# Reading a Nanobody Interface on a TraR/DksA Family Regulator

Target, a TraR/DksA family transcriptional regulator from Kribbella: MTTDVGRTQHASEPEARQRLEHERNSRLTQLRAIEDGAPHTEDELQPAHTASIQRVLEEIDSAGQRLAHGSYGTCKRCRRAVPVERLEILPYVALCVACQERAI

Starting binder, a nanobody: QVQLQESGGGLVQPGGSLRLSCIASGRTFSIDVMGWFRQVPGKERTFVSGIGLSGGSTYYVNSVKGRFTISRDRAKNTVYLQMNSLKPEDTAVYYCAAYDPGTMADYWGQGTQVTVSS

This is the structural model for those sequences.
């Protein structure tokens, strides 16, 4: 059993910040490619792709605020730790899987 | 509306290999991550492996590193989990999962059984 719930917020802050910045830069690059009219970004679903990217950017900014306030890694709904593995692949998520499925 | 369909499970001896497939269909254009979880009866699903569809980064739980490989075929909207050097403790139902930030939803397949026994 992993017991690093509270320590994940403090022990991994530089790693989480770096991960969030990496994800942010990736999405900004994608938006710039769409705005520049790159050939592969001209499909008919482009407005929905843009909205999805912008949503991720909003979630990244929100995760950065949680990191600054010391609540990163804690599920906003149930207050239990978000598993480290979930944060590795989705560093911007605010909810554990169970609370995400129950969407309030 | 995303549907995930797993396949490739089965019975295999310790040390053997299996390849799981997960085909995504529906409104898949905004899915940000796909991956695999596994569940033993009476326990919660646990993460196995994931792949970021934006940048292609791969992730693995420590117990499968070096043995399992996740990959994707973008043309077929399919994610694969190549499982080598299988052990009895890998026995579980394996679920494909996807996260869509546009709908703020996790999606799950129905699961495929992997059984490793001699």
């Amino acid at each position: 059993m992993t017991t690093d719930v509270g320590r994940t917020q403090h022990a991994s802050e530089p790693e989480a910040r770096q991960r969030l910045e990496h994800e942010r830069n990736s999405r900004l690059t994608q938006l710039r490619a769409i705005e520049d009219g790159a050939p592969h970004t001209e499909d008919e679903l482009q407005p929905a792709h843009t909205a999805s990217i912008q949503r991720v950017l909003e979630e990244i900014d929100s995760a950065g605020q949680r990191l600054a306030h010391g609540s990163y890694g804690t599920c906003k709904r149930c207050r239990r730790a978000v598993p480290v593995e979930r944060l590795e692949i989705l560093p911007y998520v605010a909810l554990c899987v169970a609370c995400q499925e129950r969407a309030i | 509306q995303v549907q995930l369909q797993e396949s490739g499970g089965g019975l295999v001896q310790p040390g053997g290999s299996l390849r799981l497939s997960c085909i995504a269909s529906g409104r898949t254009f905004s899915i940000d991550v796909m991956g695999w979880f596994r569940q033993v009866p009476g326990k919660e699903r646990t993460f196995v492996s994931g792949i970021g569809l934006s940048g292609g980064s791969t992730y693995y739980v420590n117990s499968v590193k070096g043995r399992f490989t996740i990959s994707r075929d973008r043309a077929k909207n399919t994610v694969y989990l190549q499982m080598n050097s299988l052990k009895p403790e890998d026995t579980a139902v394996y679920y494909c999962a996807a996260y869509d930030p546009g709908t703020m939803a996790d999606y799950w397949g129905q699961g495929t059984q992997v059984t490793v026994s001699s």

Everything said here about structure and binding comes from computation; none of it has been measured.

## The second loop, CDR2

The first candidate has one replacement, Gly52→Lys, in CDR2 of the binder (residues are counted sequentially along each chain). In terms of binding, Gly52→Lys is predicted to be a plain improvement over the starting design. Gly52 has no steady contact with the target. Lys52 forms a salt bridge with the target's Glu23, and its side chain hydrogen-bonds to the backbone of Ile89 and packs against that residue. The likely reason is charge: a positive side chain now meets an acidic one. There are costs, since Lys52 also sits near the target's Arg27, and binder Ser54 loses its hydrogen bond to target Gln30. Lys52 is carried forward, and this design becomes the template, meaning the best design so far.

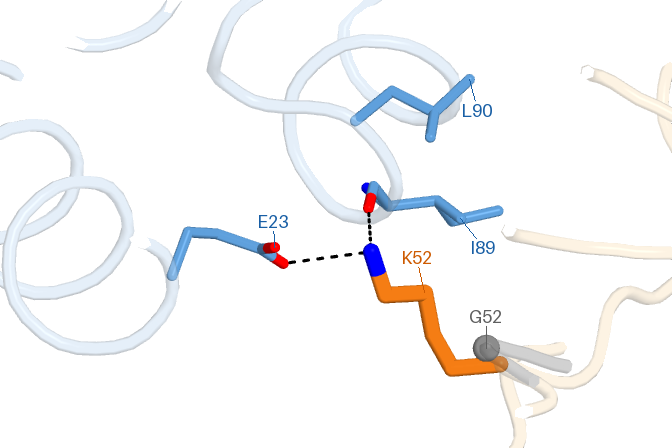
Close-up of Gly52→Lys, with the old side chain in gray, the new one in orange and target residues Glu23, Ile89 and Leu90 in blue. The close-ups each come from a single predicted structure, whose polar contacts are dashed; the text follows the consensus of the predictions, so the two can differ.

The next candidate combines Lys52→Ala and Tyr59→Phe in CDR2 with Asp106→Asn in CDR3. Together they are expected to weaken binding by a large margin. In the template, Lys52 holds target Glu23, Tyr59 packs on target Glu88 and Ile89, and Asp106 forms a salt bridge with target Arg86. With the replacements, the model no longer settles on a reliable placement, so there are no new contacts to read. Two charged side chains become neutral, which may contribute, but the three changes cannot be separated. The template stays.

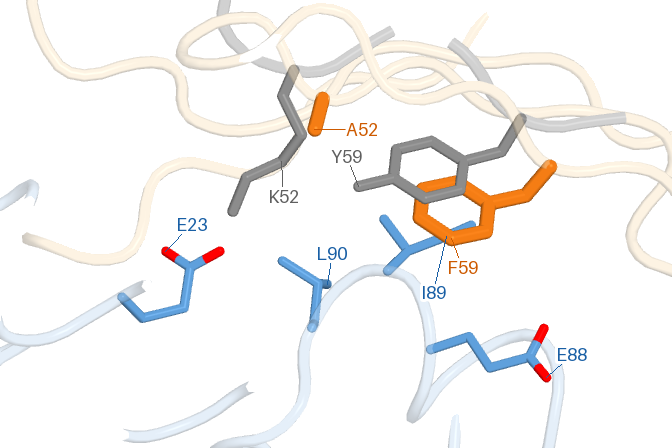
Close-up of Lys52→Ala and Tyr59→Phe, with target residues Glu23, Glu88, Ile89 and Leu90.

Another candidate joins Lys52→Ile in CDR2 to Pro101→Gly and Met104→Gln in CDR3. When these three are applied, contact with the target should weaken severely. Before the change, Lys52 makes its salt bridge to target Glu23, Pro101 packs on target Val56 and Tyr92, and Met104 packs on target Arg55 and Glu59 while its backbone hydrogen-bonds to target Gln100. Afterwards the binder's position cannot be modelled with confidence. Isoleucine has bulk but no charge to offer Glu23, a plausible part of the loss, though no single replacement can be blamed. The template is unchanged.

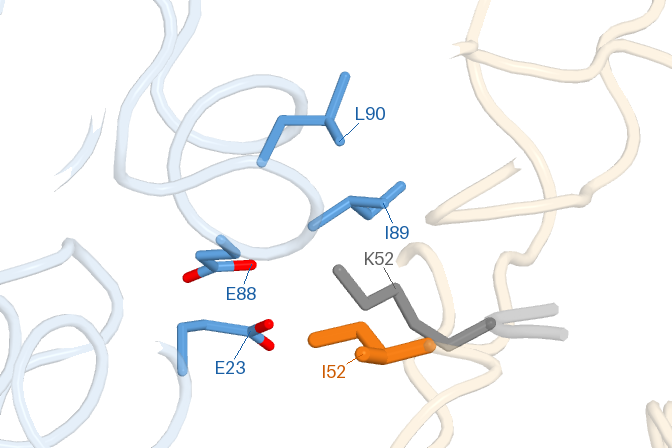
Close-up of Lys52→Ile, with target residues Glu23, Glu88, Ile89 and Leu90.

Next come Lys52→Asn in CDR2 and two CDR3 replacements, Tyr99→Phe and Thr103→Asp. The binder with all three is predicted to underperform the template, plainly but not drastically. Asn52 keeps a hydrogen bond to target Glu23 but gives up the salt bridge and the contacts with Ile89. Phe99 still packs on target Leu90, Tyr92 and Val93 but no longer on Gln100. Position 103 has no steady contact before or after. Elsewhere, binder Ser54 gains a hydrogen bond to target Arg27, and binder Asp32 moves away from target Glu23, whose like charge it had been near. A neutral side chain probably answers Glu23 less well than lysine, but the combination leaves that unproven. The template stays.

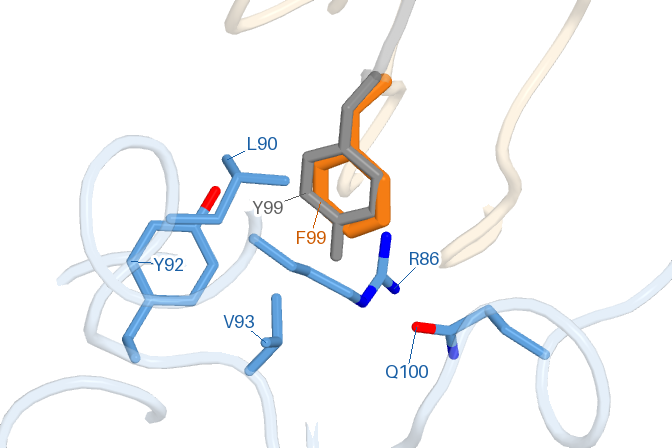
Close-up of Tyr99→Phe, with target residues Arg86, Leu90, Tyr92, Val93 and Gln100.

## The first loop, CDR1

This candidate places Asp32→Trp and Val33→Trp side by side in CDR1 and adds Gly102→Ser in CDR3. In terms of binding, the trio is predicted to be a large step backward from the template. Asp32 starts out with a salt bridge to target Arg27, a hydrogen bond to target Tyr92 and packing on Leu90, despite lying near the like-charged Glu23. Val33 packs on target Ile89 and Leu90, while Gly102 only grazes target Ser52. No dependable arrangement survives. Two bulky rings replacing an acid and a small side chain may be too much for this site, but the share of each is unknown. The template is kept.

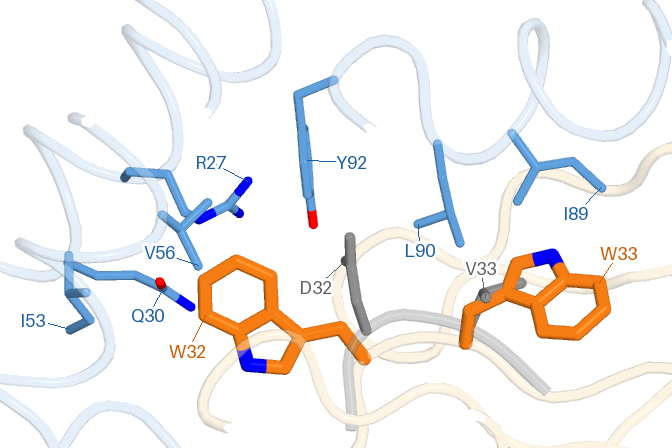
Close-up of Asp32→Trp and Val33→Trp, with target residues including Arg27, Ile89, Leu90 and Tyr92.

Asp32→Tyr now stands alone. It is expected to weaken binding greatly. The aspartate's salt bridge to target Arg27 and its hydrogen bond to target Tyr92 have no visible successors, because the computed complex loses its defined pose. Tyrosine can still form hydrogen bonds, but it carries no negative charge to pair with Arg27, which is the simplest explanation. The template keeps Asp32.

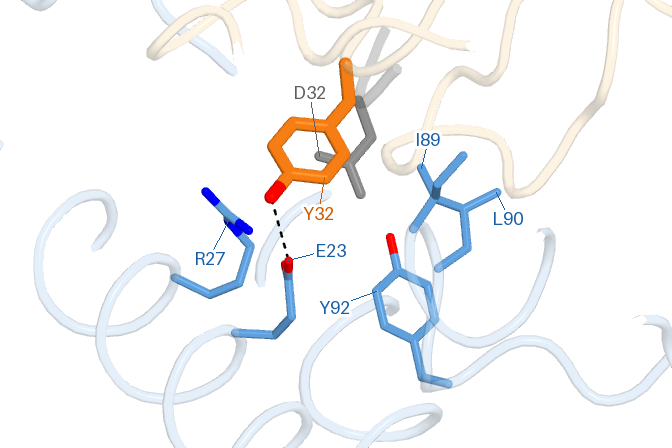
Close-up of Asp32→Tyr, with target residues Glu23, Arg27, Ile89, Leu90 and Tyr92.

Val33→Ile, also a single replacement, is among the most conservative changes available. When it is applied, contact with the target should weaken, and by a large amount. Valine packs on target Ile89 and Leu90; with isoleucine, the model finds no trustworthy placement. Both side chains are greasy, so polarity is not the issue. The extra bulk may not fit, although the lost pose prevents a direct check. Val33 remains in the template.

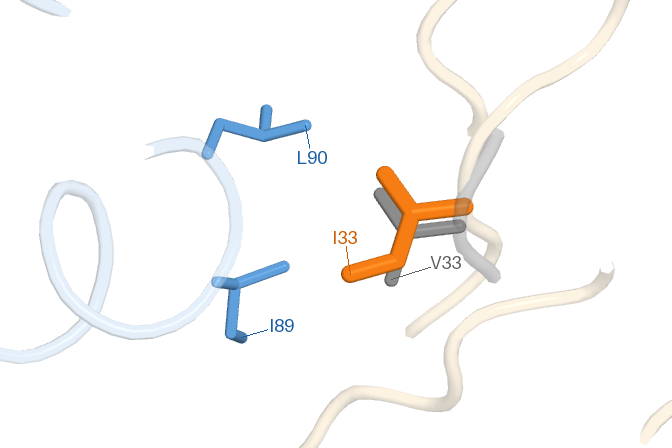
Close-up of Val33→Ile, with target residues Ile89 and Leu90.

## CDR2 and its neighbours

Gly50→Ala adds a single methyl group in CDR2. The binder with Gly50→Ala is predicted to match the template. Gly50 has no steady contact with the target, and Ala50 just brushes target Ile89. So small an addition at the edge of the contact plausibly changes little. The replacement is not carried forward.

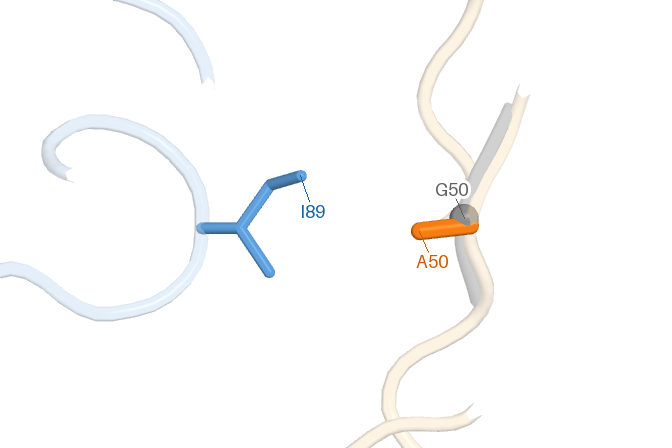
Close-up of Gly50→Ala, with target residue Ile89.

Tyr59→Trp exchanges one aromatic side chain for a larger one. In terms of binding, it is predicted to be neither a gain nor a loss relative to the template. Trp59 packs on the same target residues as Tyr59, Glu88 and Ile89, while binder Lys52 gives up its packing on Ile89. Keeping an aromatic ring here probably preserves most of the contact. The template retains Tyr59.

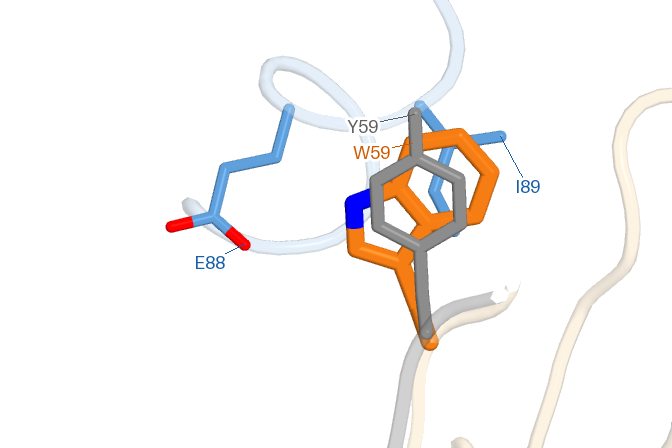
Close-up of Tyr59→Trp, with target residues Glu88 and Ile89.

## The third loop, CDR3

Tyr99→Val removes an aromatic ring from CDR3. It is expected to weaken binding by a wide margin. Tyr99 packs on target Leu90, Tyr92, Val93 and Gln100, a broad set of neighbours for one side chain. With valine, the prediction offers no firm pose. Valine is greasy but much smaller and lacks a ring, so it probably cannot cover the same surface. Tyr99 stays in the template.

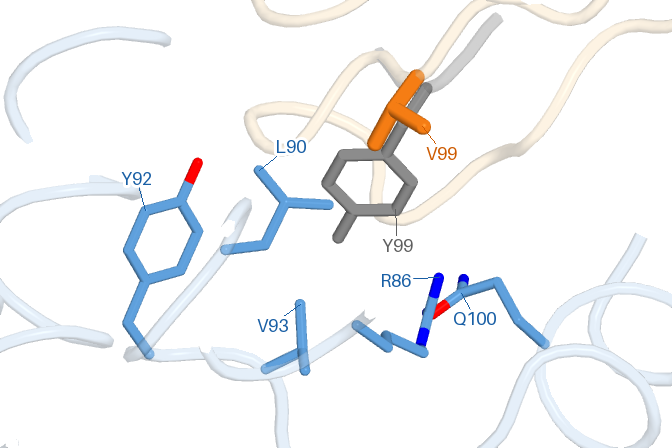
Close-up of Tyr99→Val, with target residues Arg86, Leu90, Tyr92, Val93 and Gln100.

Gly102→Leu gives a bare position in CDR3 a greasy side chain. When it is applied, contact with the target should persist at about the same strength. Gly102 merely skims target Ser52, whereas Leu102 packs on target Ala51 and Ser52. The added packing does not translate into a predicted gain, and the contacts do not show why. The template keeps glycine for now.

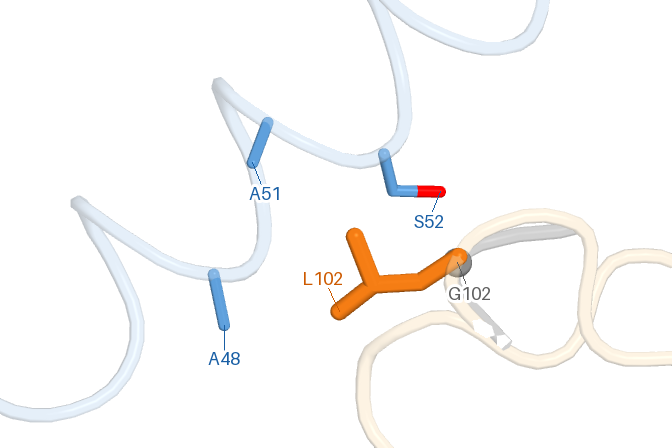
Close-up of Gly102→Leu, with target residues Ala48, Ala51 and Ser52.

Gly102→Ser tests a small polar side chain at the same place. The binder with this replacement is predicted to match the template. Ser102 lies loosely against target Ser52 and Arg55 and forms no hydrogen bond with either. With so little contact before or after, a level result is unsurprising. It also suggests that serine here was not the main problem when it accompanied the two CDR1 tryptophans. The template is unchanged.

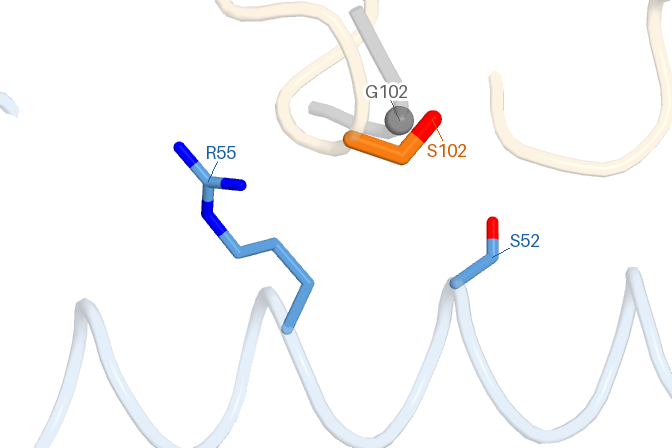
Close-up of Gly102→Ser, with target residues Ser52 and Arg55.

Asp106→Tyr swaps an acid for an aromatic residue near the end of CDR3. In terms of binding, it is predicted to be level with the template. The salt bridge from Asp106 to target Arg86 disappears, but Tyr106 hydrogen-bonds to Arg86 and packs on Arg86, Val97 and Gln100. Nearby, binder Phe37 now packs on target Val97, and binder Arg45 forms a salt bridge with target Glu101. The new contacts appear to offset the lost charge pair. Asp106 stays in the template.

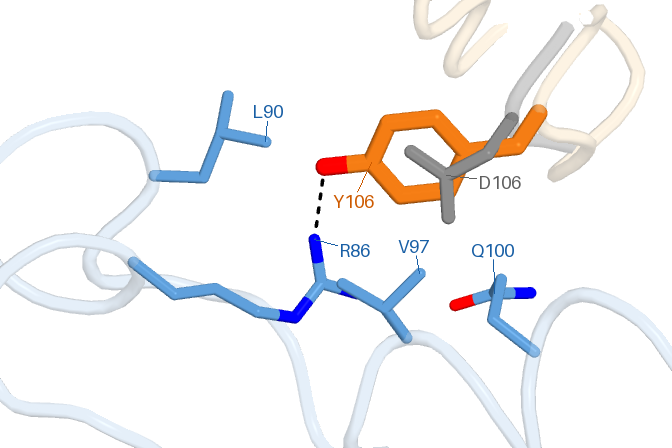
Close-up of Asp106→Tyr, with target residues Arg86, Leu90, Val97 and Gln100.

## Across the loops

Two CDR1 replacements, Arg27→Gly and Phe29→Gln, join Tyr59→Phe in CDR2. Together they are expected to weaken binding, by a plain margin. The binder's own Arg27 makes only slight contact with target Ala48, and Gly27 makes none. Phe29 packs on target Leu45, Ala48 and His49, but Gln29 only touches His49. Phe59 keeps a faint contact with target Glu88 and loses Ile89. Replacing a large aromatic with a polar side chain at 29 may cost greasy packing, yet the three effects remain entangled. The template stays.

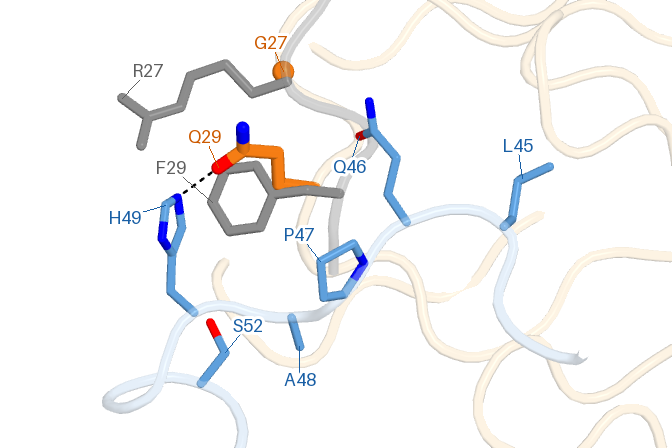
Close-up of Arg27→Gly and Phe29→Gln, with target residues including Leu45, Ala48 and His49.

Asp32→Ser returns to CDR1 with a small, polar, uncharged side chain. When it is applied, contact with the target should weaken drastically. As with tyrosine at this position, the model cannot place the binder reliably, and the salt bridge to target Arg27 is gone. Serine is small, so excess bulk cannot be the common cause; missing negative charge fits every variant seen here. Asp32 is kept.

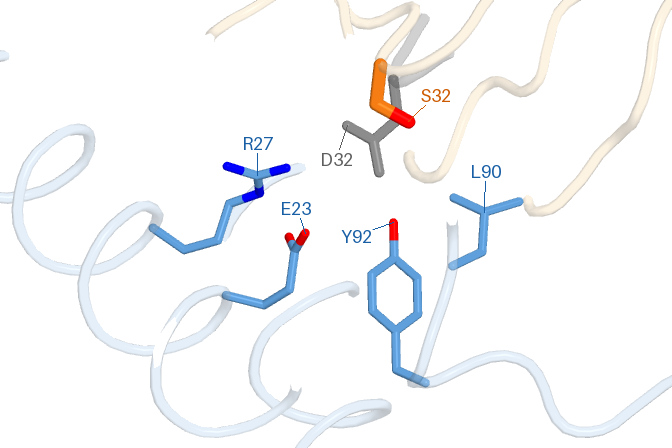
Close-up of Asp32→Ser, with target residues Glu23, Arg27, Leu90 and Tyr92.

A CDR3 trio follows: Tyr99→Phe, Gly102→Leu and Ala105→Arg. The binder carrying all three is predicted to outbind the template by a large margin. Phe99 packs on the same target residues as Tyr99: Leu90, Tyr92, Val93 and Gln100. Leu102 packs on target Ala51 and Ser52. Ala105 had packed on target Ile104, while Arg105 only skirts Gln100. Phe99 preserves the aromatic contact, but nothing visible accounts for so large a gain. Leucine alone was neutral in the earlier template, so the benefit may lie in another replacement or in the combination. All three are carried forward in a new template.

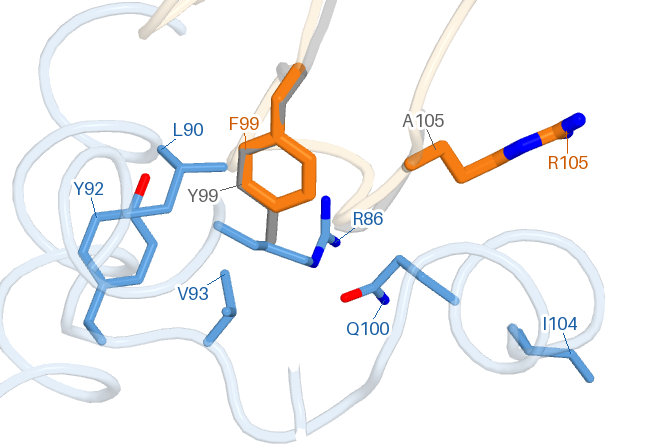
Close-up of Tyr99→Phe and Ala105→Arg, with target residues including Leu90, Tyr92, Gln100 and Ile104.

Leu53→Trp changes a CDR2 residue beside Lys52. In terms of binding, it is predicted to be a plain improvement over the template. Yet neither Leu53 nor Trp53 has a steady contact with the target, so the contacts do not explain the gain. An indirect effect within the binder is possible but not shown. Trp53 is carried forward, and the template is updated.

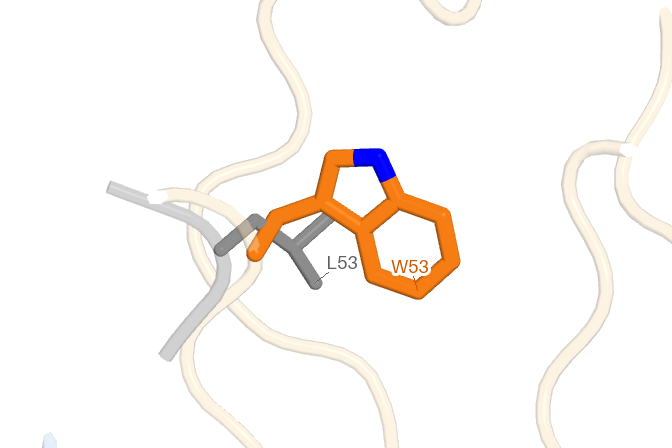
Close-up of Leu53→Trp, where no target residue is close enough to be drawn.

The next candidate changes all three loops, with Phe29→Ile in CDR1, Ser54→Ala in CDR2 and Phe99→Arg in CDR3. Together they are expected to weaken binding by a large margin. Ile29 loses the packing on target Ala48 and His49, and Ala54 loses the hydrogen bond to target Gln30. Arg99 gains a hydrogen bond to target Gln100 but gives up the greasy packing and lies near Arg86, another positive charge. Scattered packing gains by binder Phe37, Lys52 and Pro101 do not compensate. The charge clash at 99 is a plausible contributor, not an isolated cause. The template stands.

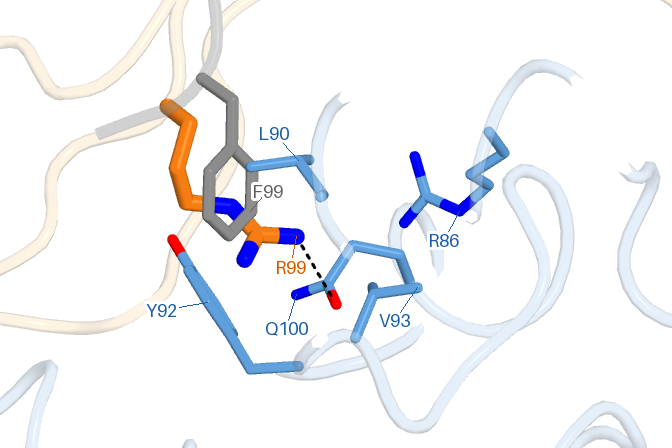
Close-up of Phe99→Arg, with target residues Arg86, Leu90, Tyr92, Val93 and Gln100.

The best design overall is therefore the one with Lys52, Trp53, Phe99, Leu102 and Arg105, predicted to bind far better than the start: QVQLQESGGGLVQPGGSLRLSCIASGRTFSIDVMGWFRQVPGKERTFVSGIKWSGGSTYYVNSVKGRFTISRDRAKNTVYLQMNSLKPEDTAVYYCAAFDPLTMRDYWGQGTQVTVSS

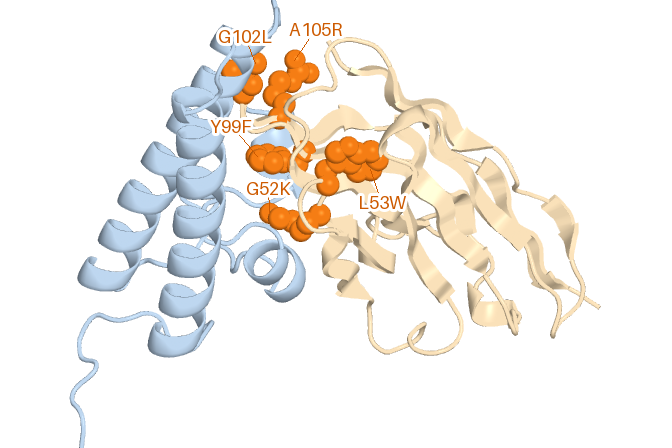
The whole final complex, with the target in pale blue, the binder in pale orange and the side chains that differ from the start as orange spheres.

## What this target wants from a binder

The predictions favor an acid at position 32, facing target Arg27. Tyrosine and serine each fail there alone, and tryptophan fails in company. At 33 they favor valine against target Ile89 and Leu90; even isoleucine is costly.

Position 52 favors lysine, which pairs with target Glu23. Its arrival helps on its own, and alanine, isoleucine and asparagine all appear in weaker candidates, though always with other changes. Position 99 favors a flat aromatic over target Leu90, Tyr92, Val93 and Gln100. Valine alone is very costly, phenylalanine belongs to the best design, and arginine appears only in a losing combination.

Other positions are more tolerant. Tryptophan can replace Tyr59, tyrosine can replace Asp106, and Gly50 accepts alanine. Position 102 accepts serine or leucine. Phe29 appears useful against target Ala48 and His49, but its replacements were never tested alone. Trp53 helps for reasons the contacts do not reveal, and the shares of Phe99, Leu102 and Arg105 in their joint gain remain open.

In short, the predictions favor matching charge at 32 and 52, a snug valine at 33 and an aromatic at 99. They advise against neutralizing Asp32, enlarging Val33 or shrinking the side chain at 99, and they urge caution about placing positive charge near target Arg86.